# Changes to an antibody Fv against an archaeal thioredoxin

The target was thioredoxin from unclassified Archaea: MADVNDDNFKEEVTEKSEEMPVLVDFWAPWCPPCLMLAPVLEEAVEEFKNKLLLIKANTNECRITSNEYKVSAIPNVKLFKNGKVISEFLGFKTKEQIIKWLKEKL

Starting Fv, with heavy (HC) and light (LC) chains each numbered sequentially: VH: EVQLVESGGGLVQPGGSLRLSCAASGFTADYSYDHWVRQAPGKGLEWVASIIPDFGLTSYADSVKGRFTISADTSKNTAYLQMNSLRAEDTAVYYCARNDFDSLVLSPDDNGAYLEYWGQGTLVTVSS VL: DIQMTQSPSSLSASVGDRVTITCRASQSIDVPVAWYQQKPGKAPKLLIYSFSKLYSGVPSRFSGSRSGTDFTLTISSLQPEDFATYYCQQHLYGRITFGQGTKVEIK

Computed backbone of the complex, before any changes:
């Protein structure tokens, strides 16, 4: 699973989202709800095979980026397409909720 | 008033088993993060295991993985530590500890697992 | 796992002294650190969380700070009730690590 930081976020997320949708999980390793969400999110994304890229952004290593995208609370999952955030959610969601959300937005 | 009370400690032979309980009372938070921390005689604190009961998210220290199982019964506000294949080096006072959270959304700048509440400890002695 | 190396392992001090205890994390990742006080025969008590935040009811002579991977607990003017053992603690990836402890003794 690829992690990004402030130095490579543009290349790995914004630019890659011009080619394929990029789902970004803004999280921190000390955040219990973030830890609960991670495996659920991985399972949900597997339903989409190779049509969606999942990337993790540790907010402690992505402080400039987190401020730019107004990440004031975590976990915050943002869906990038064509260089922009087209949808997002805050907090824990079940696999079924995430799949439904992704189907509606993709 | 919030309270954590451990029970189930005692003397056990090597290879034996023991089950510890941590009964919680007076807590009003929606979610808890429950921990077991042990302290061998004259030694420092050693984390053993943690659970988020509502989600079954568990983690274990390498020294106990495969031998100990943490669990919880949210209807009884009680966490458990099942200790199997006990060894002399497992001799310690076992504390339960807990931190609470009301939301599944945390601030990026001000969060972590800090052990806000502690029980008084229960002694486990593994000796022939 | 992240190791928390605490120093010194013990120190002797007089009432009124300024006392400084340091924990160093083995990795340069930014982690919340908590500090605990433990007296003989008692459970630990939380003093400081999230680097520098004072827990409710803890005297203002206690403070915490961070510089890179070094985390510091300071007692600005040691009192008789502060003779105890102090531990730092971190939490990452569902795993908790304590420093080995610092015993503060009366000189």
């Amino acid at each position: 699973m690829a992690d990004v930081n402030d130095d490579n976020f543009k290349e790995e997320v914004t630019e890659k989202s011009e080619e394929m949708p990029v789902l970004v999980d803004f999280w921190a390793p000390w955040c219990p709800p973030c830890l609960m969400l991670a495996p659920v999110l991985e399972e949900a994304v597997e339903e989409f095979k190779n049509k969606l890229l999942l990337i993790k952004a540790n907010t402690n290593e992505c402080r400039i980026t987190s401020n730019e995208y107004k990440v004031s609370a975590i976990p915050n999952v943002k869906l990038f397409k064509n260089g922009k955030v087209i949808s997002e959610f805050l907090g824990f969601k079940t696999k079924e909720q995430i799949i439904k959300w992704l189907k509606e937005k993709l | 008033e919030v309270q954590l009370v451990e029970s189930g400690g005692g003397l056990v032979q090597p290879g034996g088993s023991l089950r510890l309980s941590c009964a919680a009372s007076g807590f009003t938070a929606d979610y808890s993060y429950d921990h077991w921390v042990r302290q061998a005689p004259g030694k420092g604190l050693e984390w053993v295991a943690s659970i988020i009961p509502d989600f079954g998210l568990t983690s274990y220290a390498d020294s106990v993985k495969g031998r100990f199982t943490i669990s919880a019964d949210t209807s009884k506000n009680t966490a458990y530590l099942q200790m199997n294949s006990l060894r002399a080096e497992d001799t310690a006072v076992y504390y339960c500890a807990r931190n609470d959270f009301d939301s599944l959304v945390l601030s990026p700048d001000d969060n972590g697992a800090y052990l806000e509440y502690w029980g008084q400890g229960t002694l486990v002695t593994v000796s022939s | 796992d992240i190791q928390m190396t605490q120093s010194p392992s013990s120190l002797s001090a007089s009432v009124g002294d300024r006392v400084t205890i340091t924990c160093r994390a083995s990795q340069s990742i930014d982690v919340p650190v908590a500090w605990y006080q433990q007296k003989p025969g008692k459970a630990p008590k939380l003093l400081i969380y999230s680097f520098s935040k004072l827990y409710s009811g803890v005297p203002s002579r206690f403070s915490g700070s961070r510089s890179g991977t070094d985390f510091t607990l300071t007692i600005s003017s040691l009192q008789p009730e502060d003779f105890a053992t102090y531990y730092c603690q971190q939490h990452l990836y569902g795993r908790i690590t304590f420093g080995q402890g610092t015993k503060v003794e009366i000189k």

All structures and effects on binding described here were predicted by computation rather than measured.

## Trial 1: HC L106M

HC L106M, in CDR-H3, was predicted to be helpful and was kept. Like leucine, methionine lay against target C31 and P33 and formed a backbone hydrogen bond with target I74. The unchanged contacts did not explain the gain, although a flexible, unbranched side chain may have fitted this nonpolar site more closely.

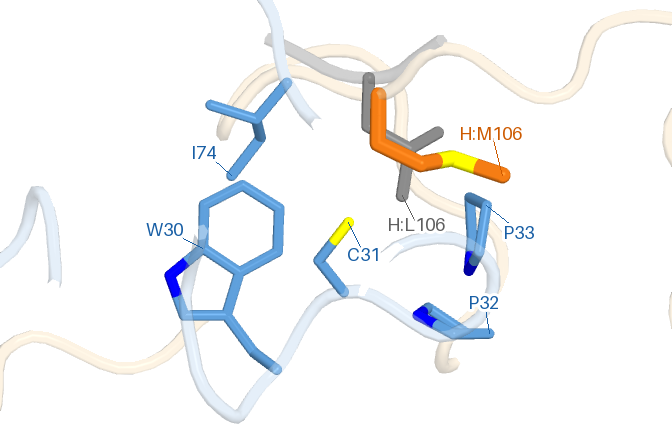
HC L106M, with the old side chain gray, the new one orange, and target W30, C31, P32, P33 and I74 blue. In every panel, a dashed line is a polar contact in that particular model; the text follows the consensus of the predictions, so the two can differ.

## Trial 2: HC Y33W + V105W

Together, HC Y33W + V105W were predicted to be helpful, and both entered the parent. In CDR-H1, W33 kept the tyrosine's contact with target P32 and added W30 and L35. In CDR-H3, W105 covered target A73 as well as L90. Broader nonpolar coverage plausibly outweighed losses elsewhere, including the salt bridge from LC D30 to target R63, but neither tryptophan was tested alone.

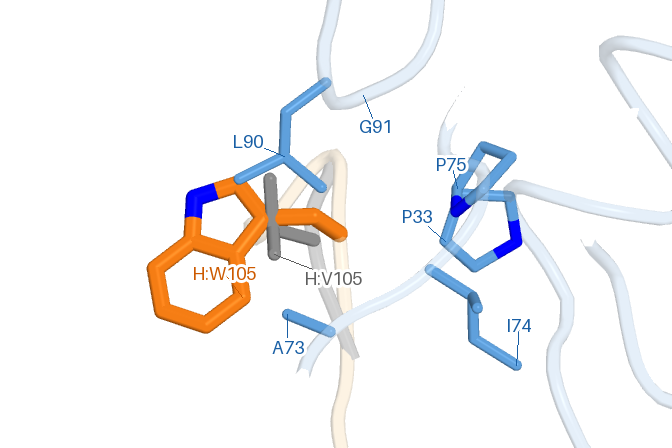
HC V105W beside target A73, I74, P75, L90 and G91.

## Trial 3: HC I52Y + P108L + LC H91Y + Y93N

The combination HC I52Y + P108L + LC H91Y + Y93N was predicted to be helpful and was carried forward. HC P108 had touched only target W30, whereas leucine also reached T59, V71, S72 and I74 and made a backbone hydrogen bond with S72. Replacing proline frees a backbone NH, which may have enabled that bond.

In CDR-L3, Y91 lost the histidine's hydrogen bond to target P29 but spread from W30 onto P32 and L35. LC N93 exchanged contacts with target E61 for a backbone bond to P29. HC Y52 kept target P32 and M36 but left L35. The individual contributions could not be separated.

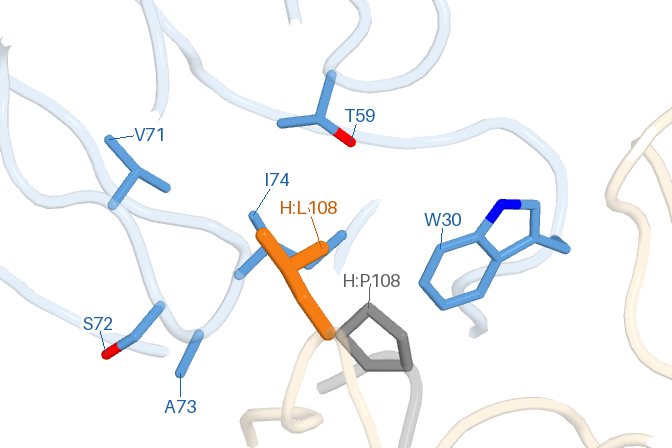
HC P108L among target W30, T59, V71, S72 and I74.

## Trial 4: HC N111P

For HC N111P, the predicted effect was helpful, and proline joined the parent. Both residues rested against target W30, so no new contact accounted for the result. Proline may have stiffened CDR-H3 or offered the indole ring a less polar surface.

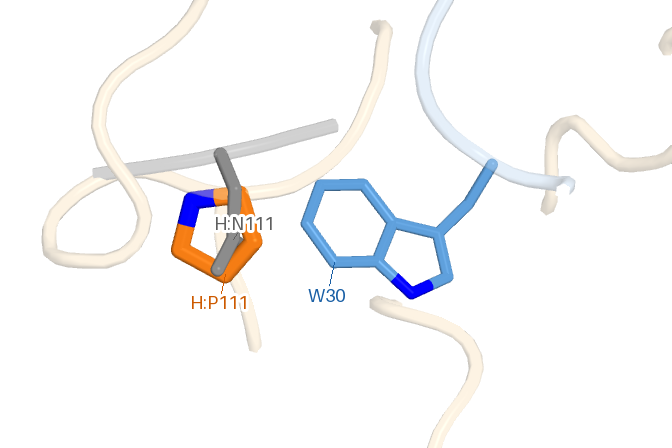
HC N111P next to target W30.

## Trial 5: HC Y52L + F55L + L108Q + LC G94K

HC Y52L + F55L + L108Q + LC G94K was predicted to be harmful and was dropped. In CDR-H2, L52 lost target M36 and only grazed P32, while HC L55 added target P33. HC Q108 gained hydrogen bonds to target T59 and V71 but gave up W30 and I74, and LC K94 leaned on target L35. The new contacts apparently did not repay the lost nonpolar packing.

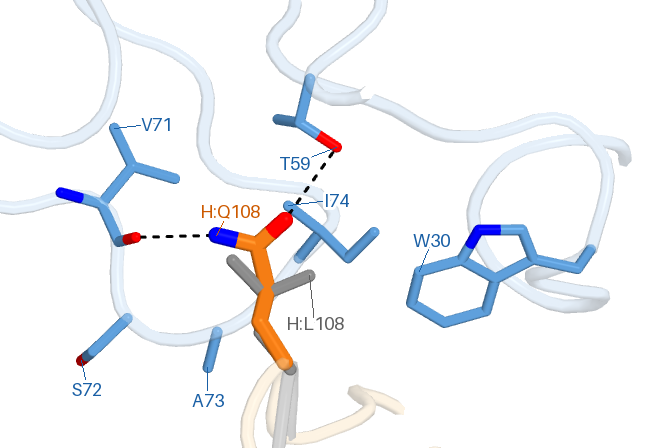
HC L108Q with target W30, T59, V71, S72 and I74.

## Trial 6: HC A29G + A113V

The pair HC A29G + A113V was predicted to be harmless but no better, so the parent stood. HC position 29 had no stable contact with the target as either residue. In CDR-H3, valine met target P32 just as alanine had.

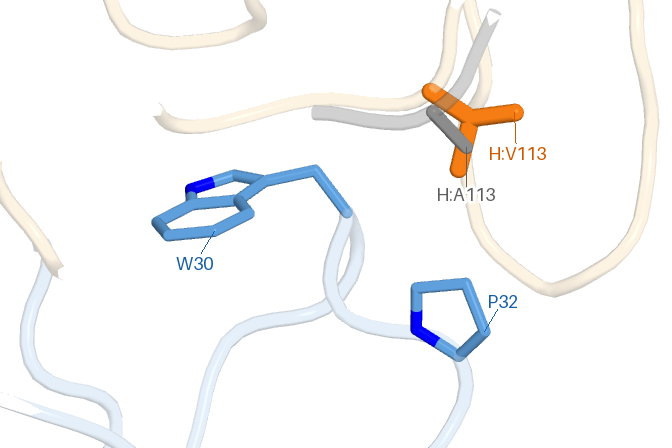
HC A113V near target W30 and P32.

## Trial 7: HC W33L + LC R95L

HC W33L + LC R95L was predicted to be neutral and was not kept. Leucine preserved the contact with target P32, suggesting that this parent did not need a large ring there. LC position 95 made no lasting target contact before or after.

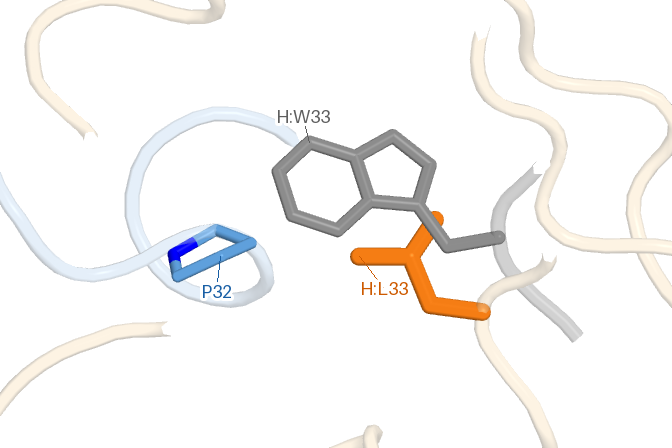
HC W33L beside target P32.

## Trial 8: LC I29V

On its own, LC I29V was predicted to be harmless, with no gain to carry forward. Neither side chain at this CDR-L1 position steadily touched the target, consistent with the lost carbon mattering little.

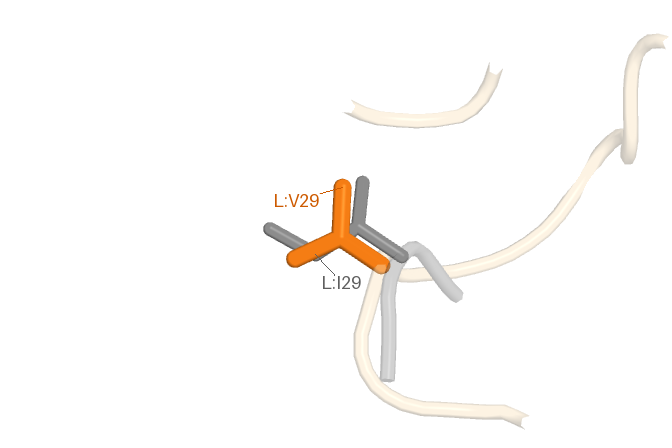
LC I29V, with no target residue close enough to be drawn.

## Trial 9: HC L104F + L108F + LC V31A + G94A

The set HC L104F + L108F + LC V31A + G94A was predicted to be harmful and was discarded. HC F104 added target M36 and G91 to its contact with F92, and HC F108 added target T59 to the leucine's partners. LC A31 settled against target W30, while LC position 94 still only skimmed target L35. These contacts did not explain the loss, though the rigid rings may have crowded CDR-H3.

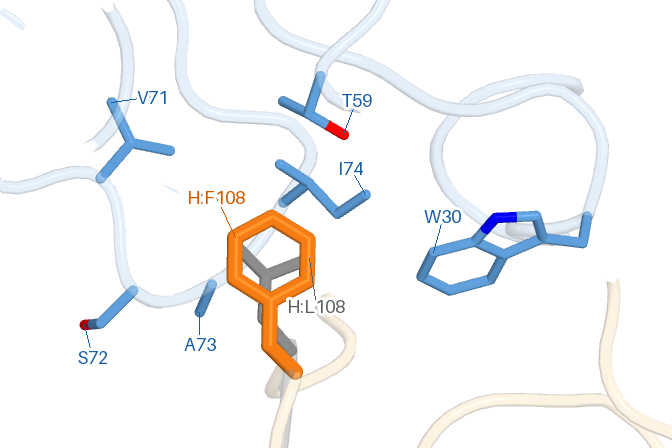
HC L108F among target W30, T59, V71, S72 and I74.

## Trial 10: HC L104Y + S107P

HC L104Y + S107P was predicted to be strongly harmful, and the parent was retained. Tyrosine kept the packing and backbone bond with target F92 and added G91. Proline, like serine, only brushed target S72 and A73. Such small contact differences left the large loss unexplained. One possibility was that proline strained the loop between HC M106 and L108, both of which bonded to the target backbone.

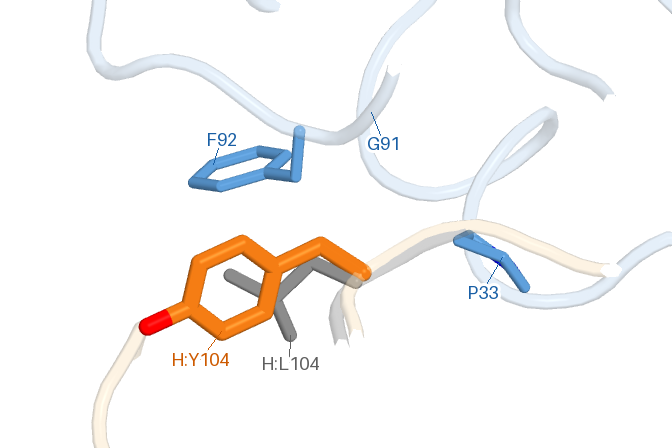
HC L104Y with target P33, G91 and F92.

## Trial 11: HC W33F + Y52K + L104Y + A113I

Taken together, HC W33F + Y52K + L104Y + A113I were predicted to be neutral, and none was kept. HC F33 and I113 both stayed on target P32, whereas HC K52 lost the tyrosine's contacts with target P32 and M36. HC Y104 held target F92 as leucine had. Its tolerance here pointed to HC S107P as the likelier cause of the previous loss, although the accompanying changes could have masked a cost.

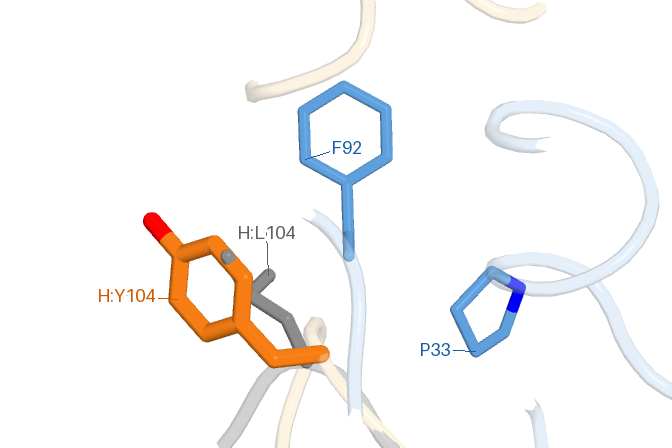
HC L104Y beside target P33 and F92.

## Trial 12: HC F55E + L57I + L104I + LC N93S

HC F55E + L57I + L104I + LC N93S was predicted to be harmful and was set aside. HC I57 still met target M36, HC I104 kept target F92 and added G91, and LC S93 retained the backbone bond to target P29. HC E55 placed a charge against target M36 and F92, where phenylalanine had been. Shielding a carboxylate from water on that nonpolar patch was a plausible, but not isolated, cause.

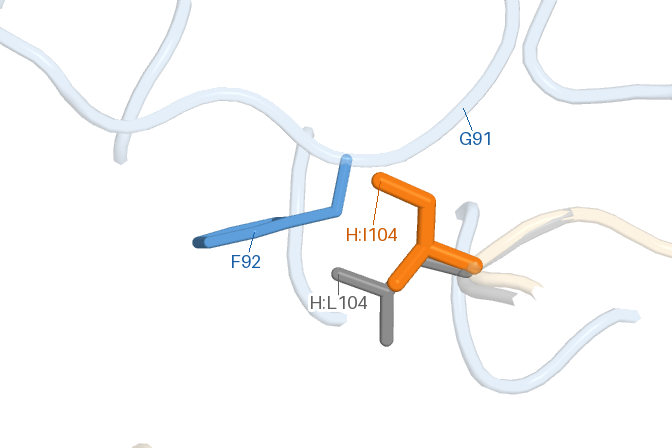
HC L104I next to target G91 and F92.

## Trial 13: LC D30F

The single change LC D30F was predicted to be harmless, without improving on the parent, and aspartate stayed. In CDR-L1, phenylalanine gave up the salt bridge to target R63 for packing against W30 and N60 and a backbone hydrogen bond to N60. The two sets of interactions seemed to be of similar value.

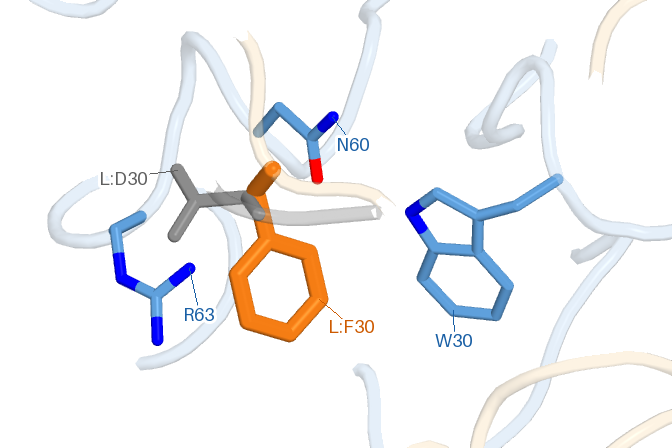
LC D30F with target W30, N60 and R63.

## Trial 14: HC W33L + A113V + LC I29V + L92A

In combination, HC W33L + A113V + LC I29V + L92A were predicted to be helpful and were all kept. HC L33 and V113 remained on target P32, and LC V29 still had no stable target contact. LC A92 largely withdrew from target P29, while HC L108 gained target T59.

The first three changes had appeared in neutral trials, so the benefit may have come from LC L92A or from the combination. Smaller side chains might have let the loops settle, but the contacts gave no clear answer.

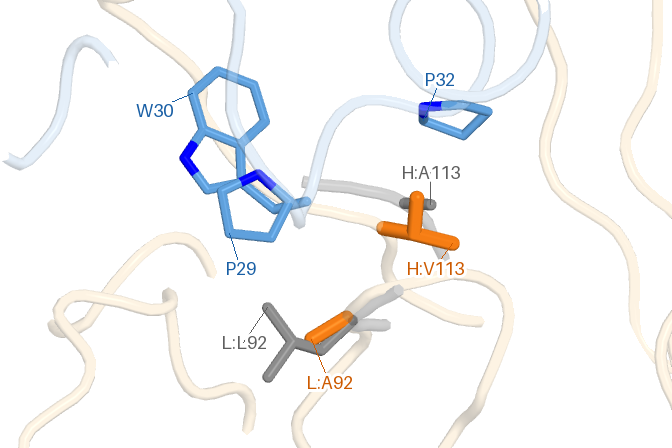
HC A113V and LC L92A with target P29, W30 and P32.

## Final design

Trial 14 gave the best design, which was predicted to bind far better than the starting Fv. It carried HC Y33L + I52Y + V105W + L106M + P108L + N111P + A113V and LC I29V + H91Y + L92A + Y93N, and its interface was modelled with confidence.

Final sequence: VH: EVQLVESGGGLVQPGGSLRLSCAASGFTADYSLDHWVRQAPGKGLEWVASIYPDFGLTSYADSVKGRFTISADTSKNTAYLQMNSLRAEDTAVYYCARNDFDSLWMSLDDPGVYLEYWGQGTLVTVSS VL: DIQMTQSPSSLSASVGDRVTITCRASQSVDVPVAWYQQKPGKAPKLLIYSFSKLYSGVPSRFSGSRSGTDFTLTISSLQPEDFATYYCQQYANGRITFGQGTKVEIK

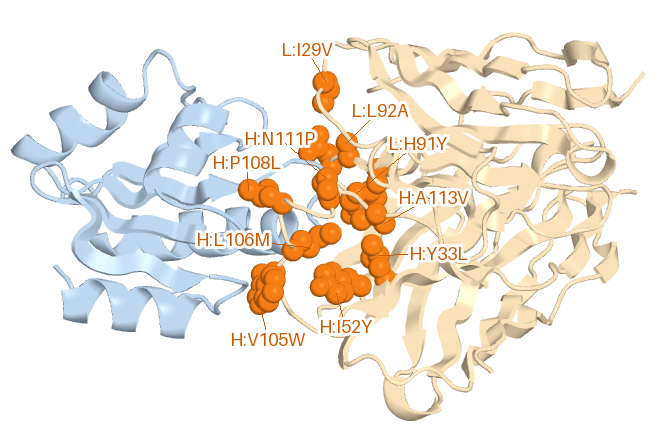
The final complex, with the target pale blue, the binder pale orange, and side chains that differ from the start as orange spheres.

## What the predictions favored

The predictions favored a largely nonpolar interface centered on CDR-H3, with backbone hydrogen bonds from HC L104, M106 and L108 to target F92, I74 and S72, respectively. The clearest support, from single changes, was for HC M106 against target residues 30 to 33 and HC P111 against target W30. HC W105, over target A73 and L90, and HC L108, between target W30 and I74, arrived in helpful combinations.

Around this core, the best design placed aromatic HC Y52 and F55 on the target patch of P32, M36 and F92, and LC Y91 across target W30, P32 and L35. LC N93 supplied a backbone bond to target P29. HC positions 33 and 113 accepted several nonpolar side chains against target P32, and the salt bridge from LC D30 was replaceable.

The predictions argued against combinations containing proline at HC 107, glutamate at HC 55, glutamine at HC 108 with leucines at HC 52 and 55, or phenylalanines at HC 104 and 108, although none of these changes was isolated. Extra contacts alone did not ensure better predicted binding.